Student: The target is a restriction endonuclease from Halobacteria, possibly just one domain of it: MTSEEQVYVRTKRLFRADDWNLLASDPPRGTDVPRLEIKEPGGAQSLTKNKNAVINDLVYCKDGRLLLVECKDDSAKTSMDVEKLNRMIGNRDWRESLVTAMSGRSLFAREGAPSASAVRDGDALVPVLAYPGEPRSGLPRFVQITFARGESRVRVGDEVAPAVRERLRGISS

The starting design is a minibinder: MTLSELKRRFRRLRREYKELKRQLKEARRRAKASGNSEEARAEVRRILMQVMDVATDMNDTWDQILEIVEDNGLWPLFFAEQQ

In silico complex, binder last:
């Protein structure tokens, strides 16, 4: 049995071993650990609350790319994360909210971070799902990290940029 | 470092983080009141860098805690302590 907490730890280990720079995280059970909150467009100016804010489990950067990572303890539970990440990446207003959140924490100055324009245009964003079992079919824009029998596997969707695909081919335990 | 030592370090960093966040909020208020003068903006940037340094240390410390929990099979104890 693999918990979401174990998926989180194992995923961090893979990216750390491949020298990705951690920009933000929402660690399991990590009360008061700083998180990158991405506010829902259109509602943020009238509210001080982040009722519909998006918080990714892990955010990494390297070579001008940004990985937005969601961890689950079951492949059957990934459908909402797929919808969440597709919305964040496919909607210009959500990309603007991401730029705003990153700017407010000076994340664009970090080594390997993409430019604000690259994030705004969507070209630097790579959605990642991590969970136990085997990779799902039908996710051409996603990177999938799966854990089975003490091993990790990485499936890079056909529509992921070639430079990212090459960078991620060696990431497995 | 032991798990107890890491937990103490995390609590210290959390206190430091909260204090720096209060200072950042105050610095932003002063900048707004000054019409975003260059001096006020520079002070906001300085404090923000300190916030980010502590946040990095907090994440690293919590990550080390979780790795010890994973490596030593302590997830049941960890979950019980978090209730």
């Amino acid at each position: 049995m693999t918990s979401e907490e174990q998926v989180y730890v194992r995923t961090k280990r893979l990216f750390r071993a491949d020298d990705w720079n951690l920009l933000a995280s929402d660690p399991p059970r990590g009360t008061d650990v700083p998180r990158l909150e991405i506010k829902e467009p259109g509602g943020a100016q009238s509210l001080t609350k982040n009722k519909n804010a998006v918080i990714n489990d892990l955010v990494y950067c390297k070579d001008g790319r940004l990985l937005l990572v969601e961890c689950k303890d079951d492949s059957a539970k990934t459908s909402m994360d797929v919808e969440k990440l597709n919305r964040m990446i496919g909607n210009r207003d959500w990309r603007e909210s991401l730029v705003t959140a990153m700017s407010g924490r000076s994340l664009f100055a970090r080594e390997g971070a993409p430019s604000a324009s690259a994030v705004r245009d969507g070209d630097a964003l790579v959605p990642v799902l991590a969970y136990p079992g085997e990779p799902r079919s039908g996710l051409p824009r996603f990177v999938q990290i799966t854990f089975a029998r003490g091993e990790s596997r990485v499936r890079v969707g056909d529509e992921v940029a070639p430079a990212v695909r090459e960078r991620l081919r060696g990431i497995s335990s | 470092m032991t798990l107890s030592e890491l937990k103490r370090r995390f609590r210290r960093l959390r206190r430091e983080y909260k204090e720096l966040k209060r200072q950042l909020k105050e610095a932003r208020r002063r900048a707004k009141a000054s019409g975003n003068s260059e001096e006020a903006r520079a002070e906001v940037r300085r404090i923000l860098m300190q916030v980010m340094d502590v946040a990095t240390d907090m994440n690293d410390t919590w990550d080390q805690i979780l790795e010890i929990v994973e490596d030593n099979g302590l997830w049941p104890l960890f979950f019980a302590e978090q209730q």

How does it sit?

Tutor: Every structure and binding effect here is a prediction, not a measurement. The binder's first helix meets the target's loop at D32 to P34. Its second lays W62 against target P27 to V33 and L66 against Y8, V9 and P28, with acidic side chains facing the target's basic helix. Its third brings aromatics to target E5, Q6, V9 and R29.

Student: Tell me whether the W75→R variant gains or loses predicted affinity.

Tutor: It loses a great deal, and no reliable pose emerges. In the binder's third helix, W75 covers target E5, Q6 and V9. A flexible, charged arginine probably cannot replace that broad ring.

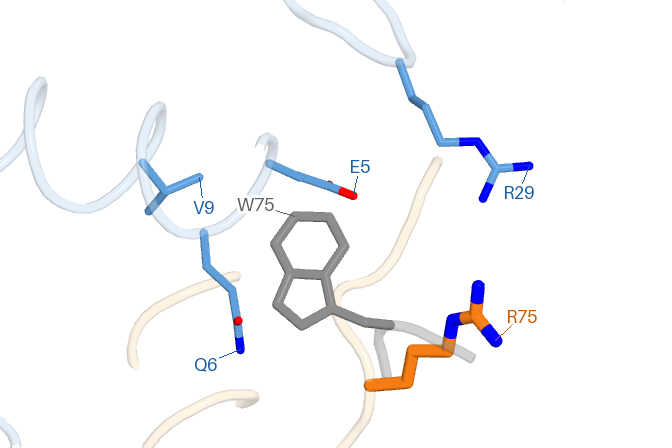
Binder W75→R near target E5, Q6, V9 and R29, with the old side chain gray, the new orange and target residues blue. Only one of the repeated predictions is pictured each time, with dashes for its possible hydrogen bonds; the text goes by what most predictions agree on, which may be fewer bonds.

Student: In the model, do E70→A and F79→Q together tighten or loosen the complex?

Tutor: They loosen it greatly, leaving its placement uncertain. Binder E70 hydrogen-bonds to target Q6, touches V9 and pairs with R10, while F79 rests on target E5 and R29. Alanine lacks the reach and glutamine the ring, but I cannot separate their effects.

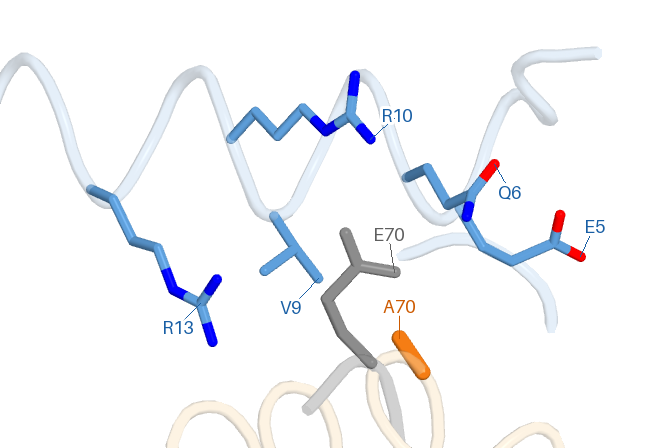
Binder E70→A with target E5, Q6, V9, R10 and R13.

Student: Would E70→R disrupt binding?

Tutor: Yes, severely in the prediction, again without a dependable pose. It replaces the salt bridge to target R10 with a positive charge near R10 and R13, so repulsion is plausible.

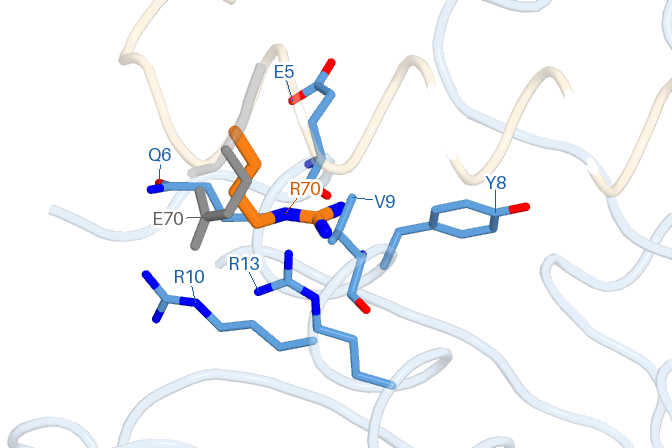
Binder E70→R, laid onto the earlier pose, with target E5, Q6, Y8, V9, R10 and R13.

Student: What do F10→Y and Y17→H do to affinity?

Tutor: They lower it in the model. These first-helix rings originally lie against target V33 and P34. Y10 only grazes T31 and V33, H17 only grazes D32, and binder W62 and M58 also lose contacts. The more polar pair may suit this nonpolar patch poorly, though either could be responsible.

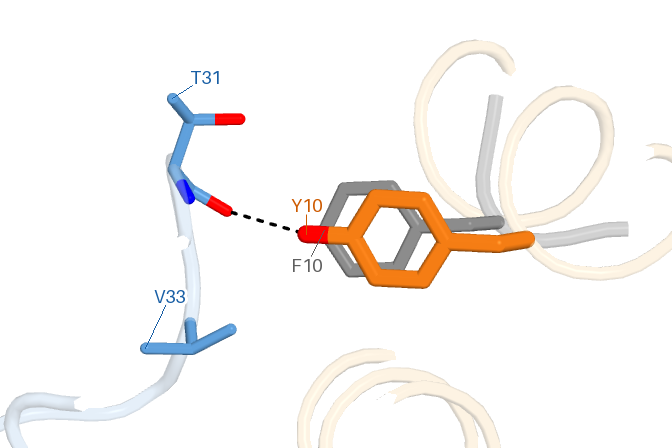
Binder F10→Y with target T31 and V33.

Student: Does the T56→F variant outperform the running best?

Tutor: It does, by a large predicted margin, and becomes the running best. In the second helix, threonine hardly reaches target R110. Phenylalanine settles against L23, L107 and R110, and binder D53 gains a salt bridge to R110. The ring seems to fill an unused hydrophobic patch.

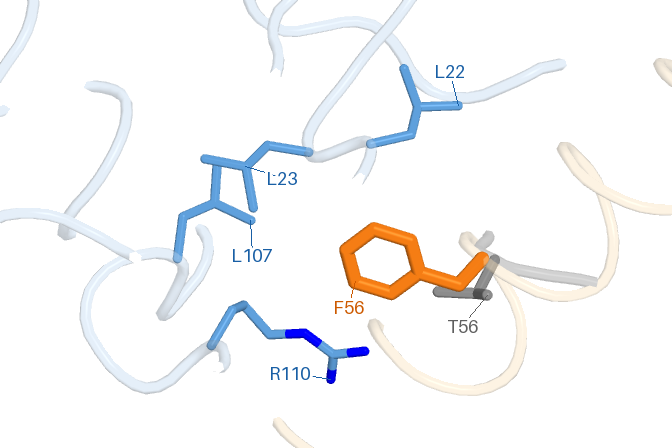
Binder T56→F with target L22, L23, L107 and R110.

Student: With F56 carried forward, are F78→Y and F79→D likely to reinforce the interaction?

Tutor: No, they likely undermine it. Both original rings lean on target R29. D79 forms a salt bridge with it, but Y78 scarcely touches it. Binder W62 also loses its hydrogen bond to the target's P28 backbone, and D53 its link to R110. This pair alone cannot show which mutation costs more.

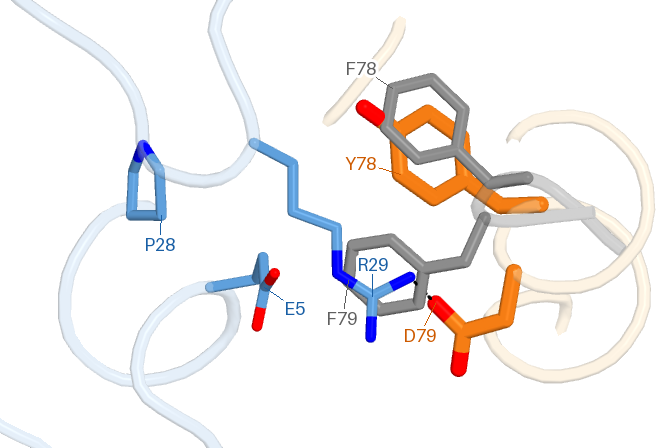
Binder F78→Y and F79→D with target E5, P28 and R29.

Student: Does L48→A gain or lose affinity?

Tutor: It is predicted to lose a lot. Binder L48, in the second helix, rests on target S106, whereas alanine makes no lasting contact. Binder F56 also slips off target L107, F10 off V33 and M58 off P34. Leucine may help seat the whole binder.

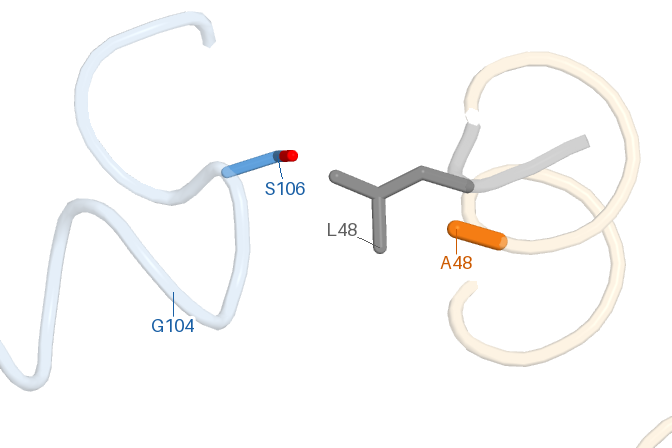
Binder L48→A with target G104 and S106.

Student: Do L48→K and F79→D tighten or loosen the modelled complex?

Tutor: They loosen it. K48 touches target G104 instead of S106, and D79 pairs with R29. The salt bridges from binder D53 to target R110 and from E70 to R10 disappear. Lysine has length, but may lack the branched, nonpolar shape this spot prefers.

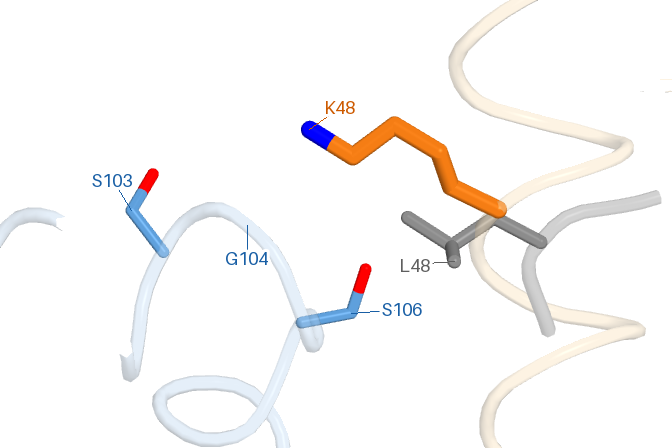
Binder L48→K with target S103, G104 and S106.

Student: Would F56→V disrupt binding?

Tutor: Yes, the predicted loss is large. Valine gives up the ring's contacts with target L23, L107 and R110, and binder D53 and R14 lose their salt bridges. Valine is hydrophobic but as short as threonine, so reach appears to matter.

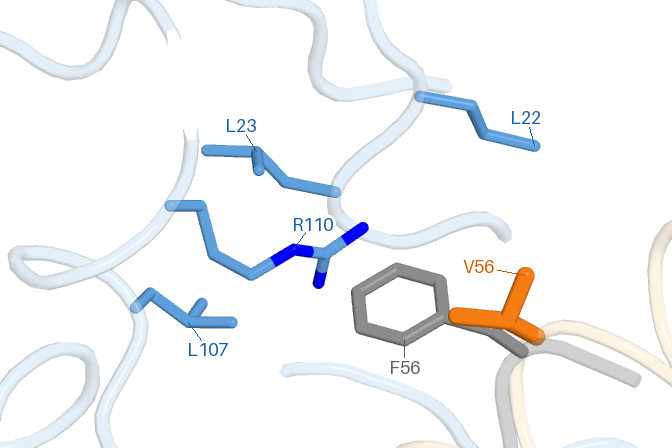
Binder F56→V with target L22, L23, L107 and R110.

Student: What do R14→K and R28→Y do to affinity?

Tutor: Nothing meaningful in the prediction, so the running best stays. In the first helix, lysine preserves arginine's packing and salt bridge with target D32. Binder R28 only brushes target G104, and tyrosine finds no stable partner, so little seems at stake there.

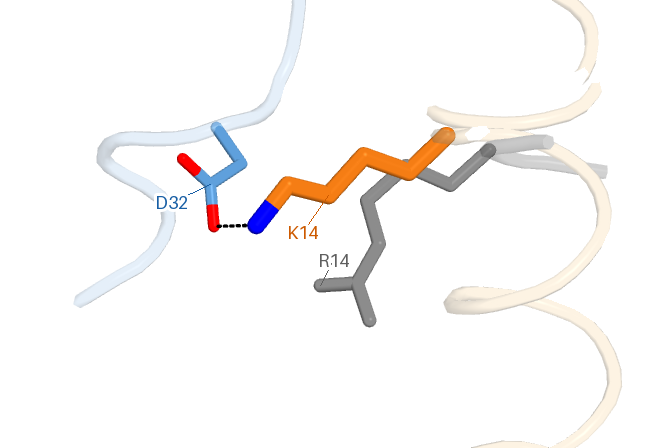
Binder R14→K with target D32.

Student: Does the variant with L48→K and F79→W outperform the running best?

Tutor: No, it is computed to fall far short. K48 trades packing on target S106 for a hydrogen bond to the G104 backbone. W79 keeps target R29 but touches S3 instead of E5. Across the interface, binder R14 leaves target D32 and Y17 leaves P34. The pair may shift the binder's seating.

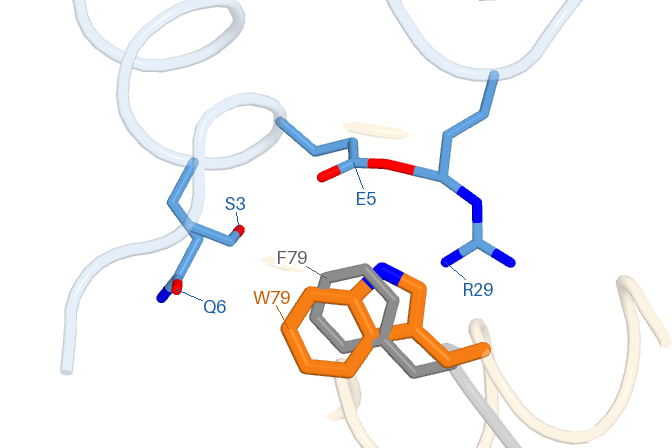
Binder F79→W with target S3, E5, Q6 and R29, the old binder laid onto the new pose.

Student: Are M52→Q and E70→Q likely to reinforce the interaction?

Tutor: No, they likely leave it about as it is, and neither is kept. Binder Q52 retains methionine's contact with target R105 and adds a hydrogen bond. Q70 still lies against Q6 and V9, but without the hydrogen bond or the R10 salt bridge. That charge pair may be dispensable, unless gains elsewhere mask its loss.

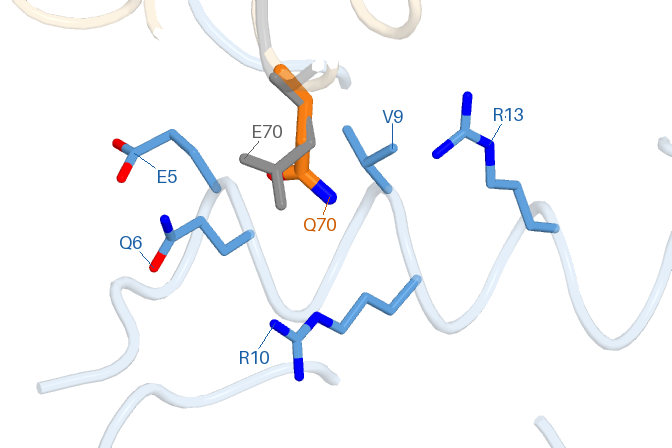
Binder E70→Q with target E5, Q6, V9, R10 and R13.

Student: Does F79→D alone gain or lose affinity?

Tutor: Neither; predicted affinity is about level, and F79 stays. A salt bridge to target R29 replaces the ring's packing on E5 and R29, while binder W75 shifts from V9 to R29. This suggests that F78→Y and L48→K drive the earlier losses, at least alongside D79.

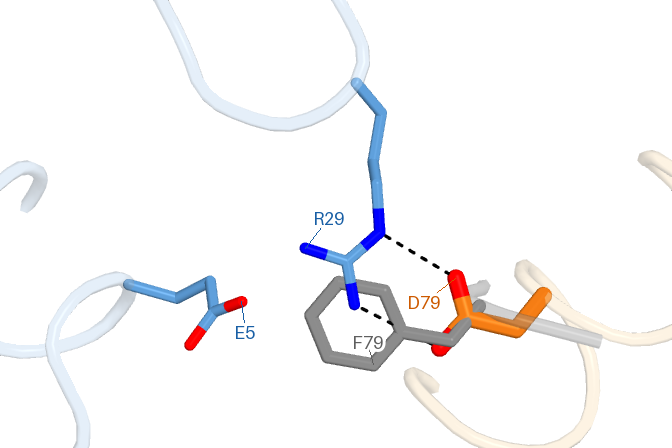
Binder F79→D with target E5 and R29.

Student: In the model, do E67→D and Q82→H tighten or loosen the complex?

Tutor: They tighten it, and both join the running best. In the second helix, E67 pairs with target R16. The shorter D67 keeps that bridge and adds packing, a salt bridge and a backbone hydrogen bond with R13. Near the binder's end, H82 touches target R29 as glutamine does. The contacts point toward D67, but no variant isolates it.

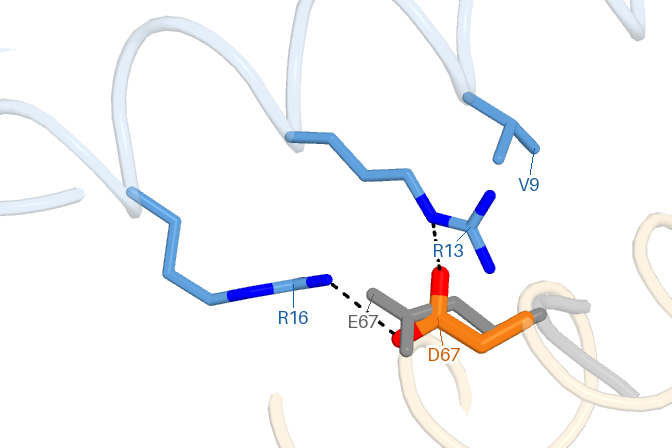
Binder E67→D with target V9, R13 and R16.

Student: Would A55→Y disrupt binding?

Tutor: Yes, it weakens predicted binding. Binder A55 sits against target P34. Tyrosine keeps that contact, reaches A24 and hydrogen-bonds to the P34 backbone. These added contacts do not explain the loss, though crowding is possible.

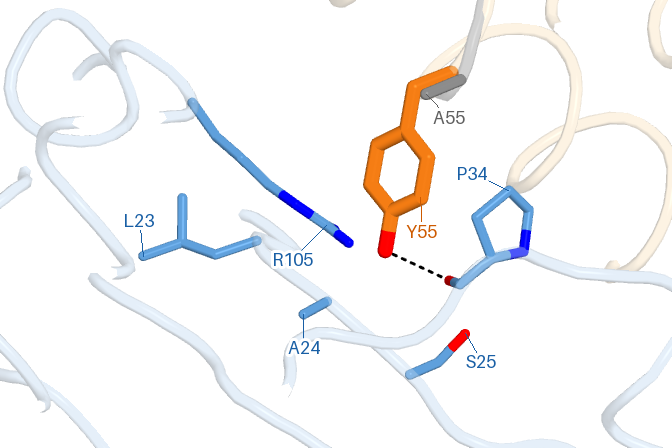
Binder A55→Y with target L23, A24, S25, P34 and R105.

Student: Which design is best overall?

Tutor: The one carrying T56→F, E67→D and Q82→H, predicted to bind far better than the start: MTLSELKRRFRRLRREYKELKRQLKEARRRAKASGNSEEARAEVRRILMQVMDVAFDMNDTWDQILDIVEDNGLWPLFFAEHQ

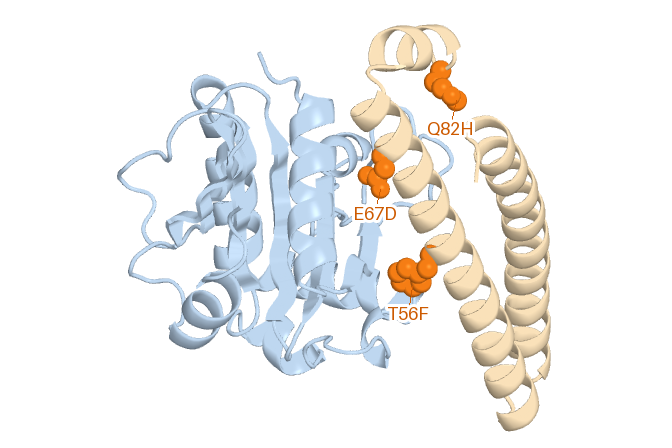
The final complex, with the target pale blue, the binder pale orange and side chains that differ from the start as orange spheres.

Student: What does this target want from a binder?

Tutor: The predictions favor a large hydrophobic ring at binder position 56 for target L23, L107 and R110, leucine at 48 against S106, and tryptophan at 75 over E5, Q6 and V9. They support keeping F10, Y17 and a small A55 by the target's V33 and P34, and F78 against R29. Binder W62 and L66 sit centrally, though no variant tests them.

For charge, they favor acidic side chains facing target K12, R13 and R16, with D67 alongside H82, and a basic residue at binder 14 for target D32. Position 79 accepts phenylalanine or aspartate, and 70 appears to tolerate glutamine alongside Q52. They argue against arginine at 70 or 75, lysine at 48, short side chains at 48 or 56, and tyrosine at 55.